# Fitting a minibinder to a DsrH/TusB family protein

The target, a DsrH/TusB family sulfur metabolism protein from Methylicorpusculum, presents a site where aliphatic and aromatic side chains lie among charged and polar groups. A binder has to cover the greasy surface without leaving a buried charge or hydrogen-bonding group unpartnered. Every structure and outcome described here is computed, and none is measured.

Target sequence: MLHLVFESSPEPIVLERIDKGDDVVFIGMSVQRLISQAFKEKIRGLSKEIKWYALQDALLIHGIQPSEFPDNIEVIGYLDLIRLTTVNEVIHSWS

Starting minibinder: SLHFENASKEELIKIAEELVERYEKLEKEHPESISRFPSTRIFRLGLEQIKAMPDDPKSLEEARDILSILQRKIEKYEKKIEKEQ

Predicted complex (target, then binder):
């Protein structure tokens, strides 16, 4: 399953619905969550089979450097993002 | 119908705008069918990506790849709607 996370609103539902083998992409304002200590602690407790991504353009707009968030979060461009939408049969978008 | 291969940057932007409009209409008219498809925001991000690209052959090739993928998603959505009717 692919999770597209757009807003910075903390919905514990997103983190409770993520499971092994899922792809999670932070897009837009949601990238601001990546630098919070609470988020960093939560993803350490989750399966290592979850793949975490952040959209480069969103990071640039919000002035976030890769050194400010965990190194298991991969920075991707728009083409990689839409390719993820082709290899995942189920996509859930979180506002 | 324009071929992407010969389209100018301006023509590619117009095609992207049309794809965004088509996808937003599908979501509005068939919201029950969206549950396995990406948000319309992905389409709008694609439009902004293409607008921001430099007007050179490599960037226009990337824009054509983007539009090809987005067009296929619209067609897949339309086919799902046909099956449900």
């Amino acid at each position: 399953m692919l999770h597209l996370v757009f807003e910075s609103s903390p919905e514990p539902i997103v983190l409770e619905r993520i499971d092994k083998g899922d792809d999670v992409v932070f897009i837009g304002m949601s990238v601001q969550r990546l630098i919070s200590q609470a988020f960093k602690e939560k993803i350490r407790g989750l399966s290592k089979e979850i793949k975490w991504y952040a959209l480069q353009d969103a990071l640039l707009i919000h002035g976030i450097q890769p050194s400010e968030f965990p190194d298991n979060i991969e920075v991707i461009g728009y083409l990689d993002l839409i390719r993820l939408t082709t290899v995942n049969e189920v996509i859930h978008s979180w506002s | 119908s324009l071929h992407f291969e010969n389209a100018s940057k301006e023509e590619l932007i117009k095609i992207a705008e049309e794809l965004v409009e088509r996808y937003e209409k599908l979501e509005k008219e068939h919201p029950e069918s969206i549950s396995r498809f990406p948000s319309t925001r992905i389409f709008r991000l694609g439009l902004e990506q293409i607008k921001a690209m430099p007007d050179d052959p490599k960037s226009l090739e990337e824009a054509r790849d983007i539009l090809s993928i987005l067009q296929r998603k619209i067609e897949k959505y339309e086919k799902k709607i046909e099956k449900e009717q």

Each variant is made from and compared with the template, meaning the best design so far. Replacements are always in the binder.

## Variant 1

Problem: What does I66A, in the binder's third helix, do to predicted affinity?

Solution: It decreases sharply. Ile66 packs against the target's Tyr78, as does Ala66, and binder Gln49 gains a hydrogen bond to target Asp57. These contacts do not explain the loss, though alanine probably leaves space unfilled that isoleucine occupies. The template is unchanged.

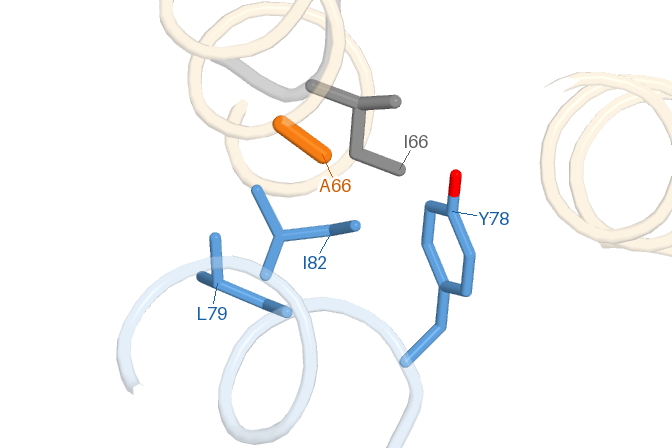
I66A near target Tyr78, Leu79 and Ile82, with the old side chain gray, the new one orange and target residues blue. These views use one predicted model apiece and draw its polar contacts as dashes; the text counts only contacts that most of the models share.

## Variant 2

Problem: How does R36G, in the loop before the binder's second helix, fare?

Solution: Predicted affinity stays about level. Arg36 rests against the target's Val90, whereas glycine only grazes target Glu89 and Ile91. The long side chain apparently contributes little, but with no gain the template stays.

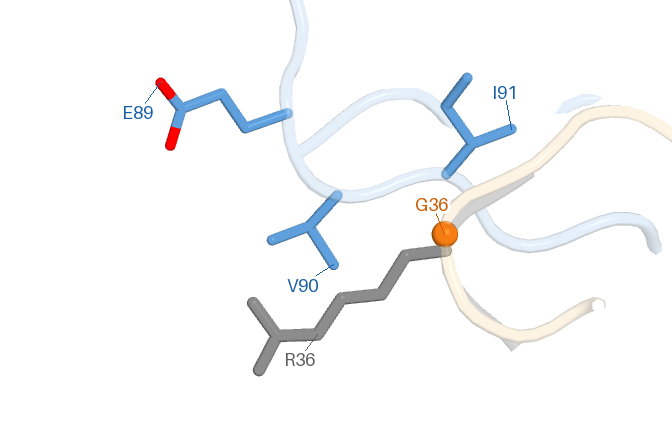
R36G beside target Glu89, Val90 and Ile91.

## Variant 3

Problem: What follows from R41V in the second helix?

Solution: Predicted affinity decreases. Arg41 both packs on the target's Phe6 and forms a salt bridge with its Glu7. Valine keeps the packing but cannot pair with the acid, a loss that a new hydrogen bond from binder Lys73 to target Thr86 seems not to offset. Arginine stays.

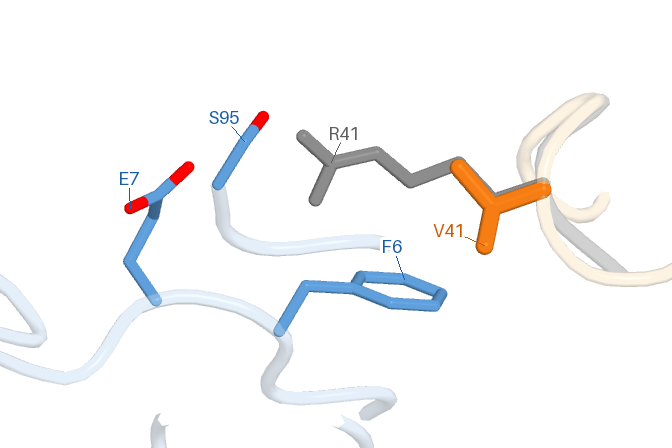
R41V with target Phe6, Glu7 and Ser95.

## Variant 4

Problem: I42G and L45F in the second helix accompany D65E in the third. What is the result?

Solution: Predicted affinity decreases steeply, and no reliable binding arrangement emerges. In the template, Ile42 sits against target Leu4, Phe6 and Leu81, Leu45 lies on target Tyr78, and Asp65 brushes target Leu79. Glycine could leave a hydrophobic cavity, but the effects cannot be separated here. The variant is discarded.

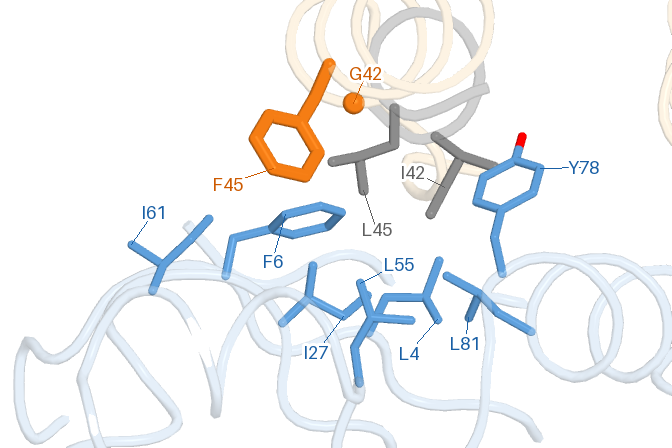
I42G and L45F laid onto the template's pose, near target Leu4, Phe6, Tyr78 and Leu81.

## Variant 5

Problem: What happens with F37Y in the loop plus L45A and G46M in the second helix?

Solution: There is a large decrease in predicted affinity, and the binder's placement becomes uncertain. Originally Phe37 grazes target Ile91, while Leu45 packs on target Tyr78 and Gly46 just reaches it. Alanine may uncover that ring and methionine may crowd it, though neither is tested alone. None of the replacements is kept.

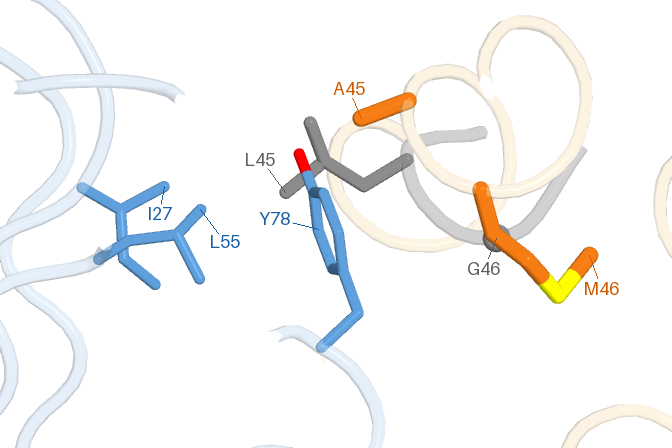
L45A and G46M with target Ile27, Leu55 and Tyr78.

## Variant 6

Problem: How do R41I and I42S in the second helix fare with I69W in the third?

Solution: Predicted affinity decreases greatly, with no dependable model of the complex. Isoleucine cannot make Arg41's salt bridge, serine is small and polar for Ile42's greasy surroundings, and tryptophan is much bulkier than Ile69, which meets target Ile82 and Thr86. Any of these could contribute, and the template stands.

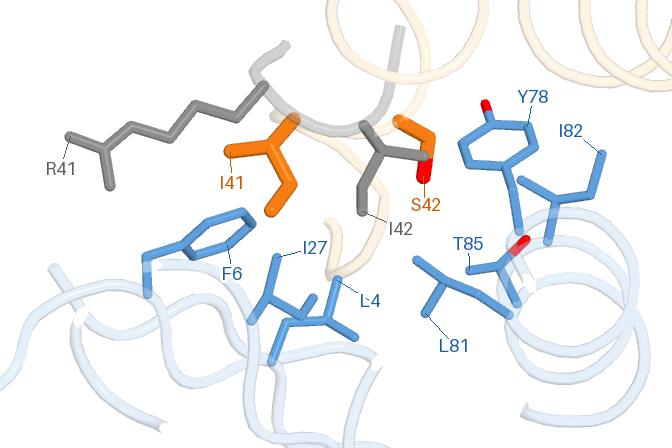
I42S and R41I laid onto the template's pose, near target Leu4, Phe6, Tyr78 and Leu81.

## Variant 7

Problem: What comes of combining P38V in the loop, I42W in the second helix and L70W in the third?

Solution: A steep decrease in predicted affinity follows, again without a trustworthy placement. The template's Pro38 lies against target Ile91, Ile42 occupies the hydrophobic patch, and Leu70 skims target Tyr78. The tryptophans may be too large, or the loop may need proline's rigidity. All are dropped.

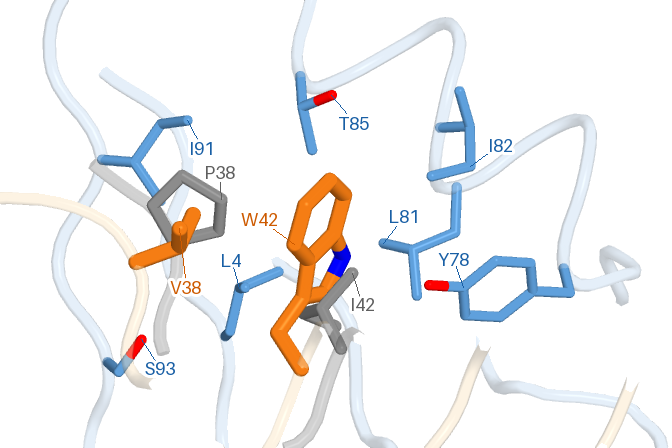
I42W and P38V with target Leu4, Tyr78, Leu81 and Ile91.

## Variant 8

Problem: What does R41Y do in the second helix?

Solution: Predicted affinity decreases. Tyrosine keeps contact with the target's Phe6 and reaches its Ile27, but the salt bridge to Glu7 disappears. Together with R41V, this suggests that the charge matters more than added hydrophobic surface. The template keeps Arg41.

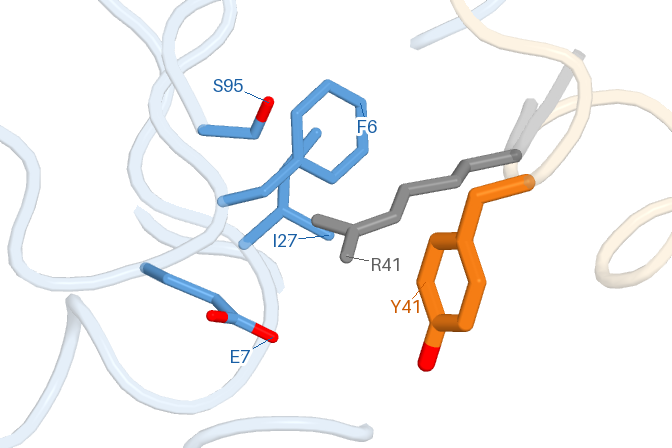
R41Y with target Phe6, Glu7 and Ile27.

## Variant 9

Problem: How does L45F, in the second helix, fare alone?

Solution: The variant's predicted affinity decreases. Leucine packs on target Tyr78, while phenylalanine also reaches target Phe6 and Ile27, and binder Gln49 gains a hydrogen bond to target Asp57. The added contacts do not account for a loss; perhaps the rigid ring fits awkwardly. Leu45 remains.

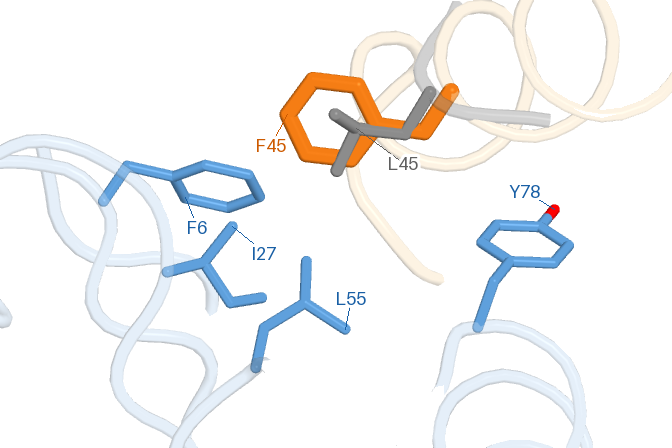
L45F among target Phe6, Ile27, Leu55 and Tyr78.

## Variant 10

Problem: What is the effect of I42R in the second helix?

Solution: Predicted affinity decreases drastically, and the binder has no convincing position on the target. Ile42 nestles among target Leu4, Phe6 and Leu81, with a backbone hydrogen bond to target Tyr78. A long, charged side chain is probably costly to bury there. The replacement is rejected.

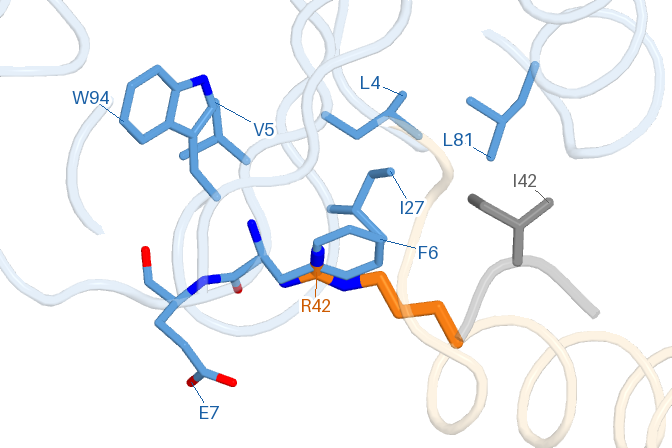
I42R laid onto the template's pose, near target Leu4, Phe6, Glu7 and Leu81.

## Variant 11

Problem: How does D65E, in the third helix, fare alone?

Solution: Predicted affinity increases. Aspartate hardly reaches the target's Leu79, whereas glutamate packs against it and forms a salt bridge with target Arg83. The extra methylene apparently gives the same charge the reach it needs, a benefit hidden in variant 4. This becomes the template.

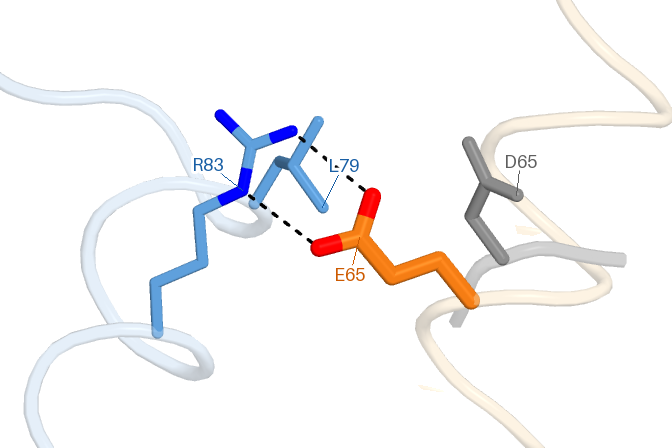
D65E with target Leu79 and Arg83.

## Variant 12

Problem: What follows from S39L, T40S and R41P, where the loop enters the second helix?

Solution: A large decrease in predicted affinity results. Leu39 packs on target Ile91, giving up serine's contact with target Phe6 and backbone hydrogen bond to target Ser93. Pro41 still touches Phe6 but loses the salt bridge, and neither residue at position 40 makes steady contact.

The loop also seems to shift. Binder Arg36 loses its packing on target Val90 and a backbone hydrogen bond to Ile91, and binder Pro38 leaves Ile91. New contacts from binder Phe37 to target His92 and Ser93, and from binder Ile66 to target Ile82, evidently do not compensate. The template is retained.

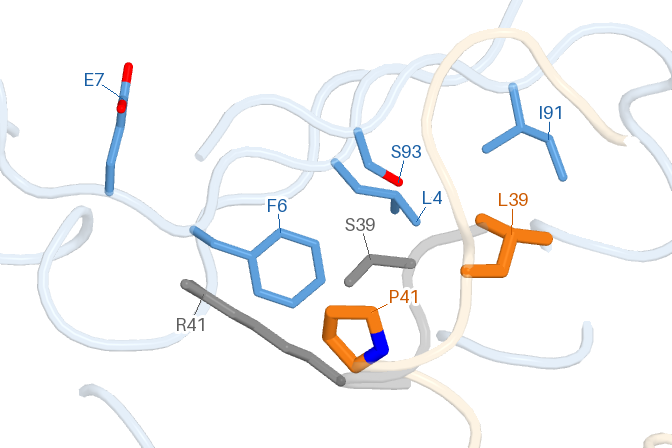
S39L and R41P with target Phe6, Glu7, Ile91 and Ser93.

## Variant 13

Problem: What happens when I42L in the second helix joins the loop replacements R36G and D56T?

Solution: Predicted affinity increases. Leu42 keeps target Leu4, Leu81 and the backbone hydrogen bond to Tyr78, and trades Phe6 for packing on Tyr78 and Ile82. Binder Ser39 also leaves Phe6. Gly36 gives up target Val90 but retains the backbone hydrogen bond to target Ile91, while position 56 has no lasting contact before or after.

Since R36G was neutral earlier, leucine's different branching is a plausible cause, but no variant isolates it. All three replacements enter the template.

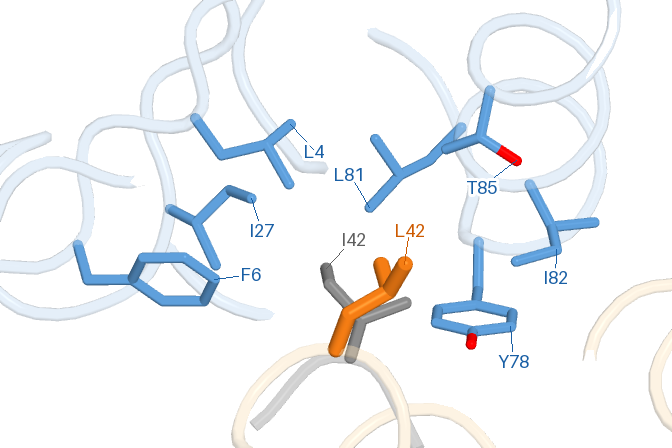
I42L among target Leu4, Phe6, Tyr78, Leu81 and Ile82.

## Variant 14

Problem: How do F37V and P38G in the loop fare with K76R in the third helix?

Solution: Predicted affinity decreases. Phe37's light touch and Pro38's packing on target Ile91 both vanish, and position 76 stays without steady contact. Binder Gly36 and Ser39 lose their backbone hydrogen bonds to target Ile91 and Ser93, and binder Lys73 stops packing on target Thr85. A looser loop may be responsible, and the template stays.

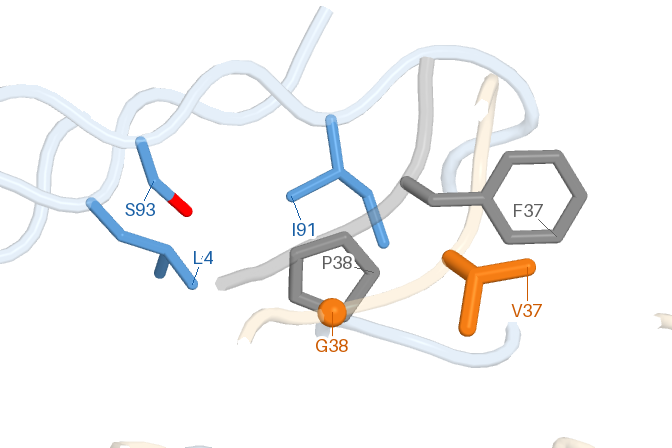
P38G and F37V near target Leu4, Ile91 and Ser93.

## Variant 15

Problem: What does the loop replacement P38G do alone?

Solution: Here too, predicted affinity decreases. Glycine abandons target Ile91 and only skims target Ser93, while binder Ser39's hydrogen bond and Lys73's packing are again lost. This replacement could therefore explain much of variant 14. Proline likely both covers Ile91 and holds the loop in shape, and it is kept.

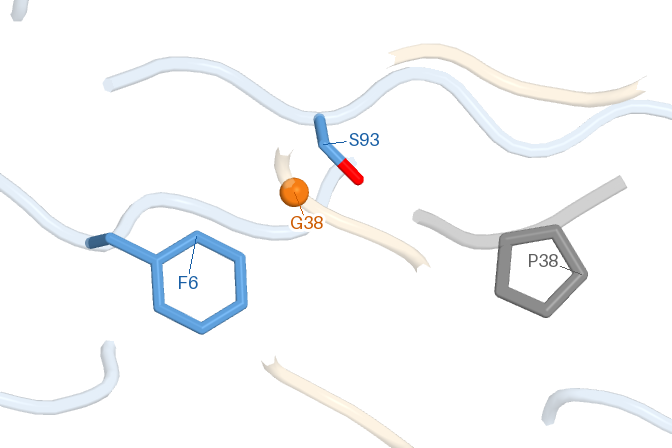
P38G with the template laid onto the variant's pose, near target Phe6 and Ser93.

## Variant 16

Problem: What is the result of L42F in the second helix?

Solution: Predicted affinity decreases sharply. Phenylalanine keeps leucine's partners and adds target Thr85, while binder Ile66 gains target Ile82. The contacts alone do not explain this, but the ring may be too bulky to seat without strain. Leu42 stays.

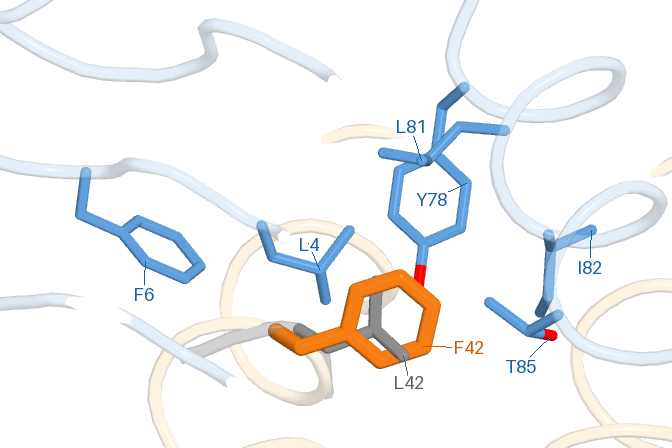
L42F among target Leu4, Tyr78, Leu81, Ile82 and Thr85.

## What the target wants

The best design is variant 13, which carries R36G, I42L, D56T and D65E. Its interface is confidently modelled, and its predicted affinity is far above that of the start.

Final minibinder: SLHFENASKEELIKIAEELVERYEKLEKEHPESISGFPSTRLFRLGLEQIKAMPDTPKSLEEAREILSILQRKIEKYEKKIEKEQ

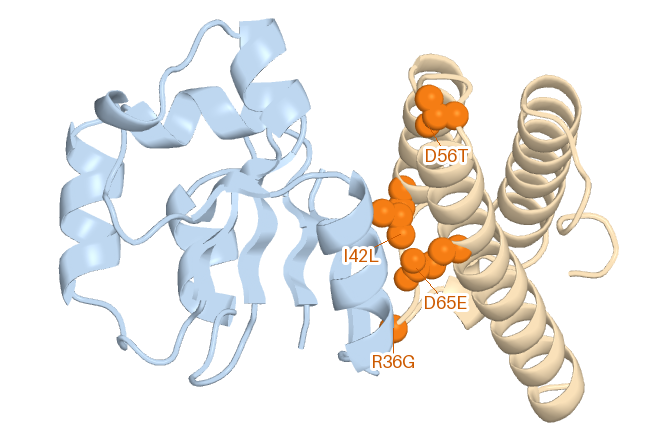
The final complex, with the target pale blue, the binder pale orange and side chains that differ from the start as orange spheres.

The predictions favor a medium-sized aliphatic residue at binder position 42, with leucine lying among target Leu4, Tyr78, Leu81 and Ile82. Around target Tyr78 they favor leucine at binder position 45 and isoleucine at 66. Beside this core they favor long, charged side chains: binder Arg41 for target Glu7, and binder Glu65 for target Arg83. In the loop they favor Pro38 against target Ile91, flanked by backbone hydrogen bonds from positions 36 and 39, while the side chain at 36 appears dispensable. Binder Ile69 and Lys73 extend the interface toward target Thr85 and Thr86, although neither is tested alone.

The predictions argue against arginine or phenylalanine at binder position 42, phenylalanine at 45, alanine at 66, glycine at 38 and loss of the charge at 41. On this surface, a well-matched shape and paired charges appear to count for more than touching additional residues.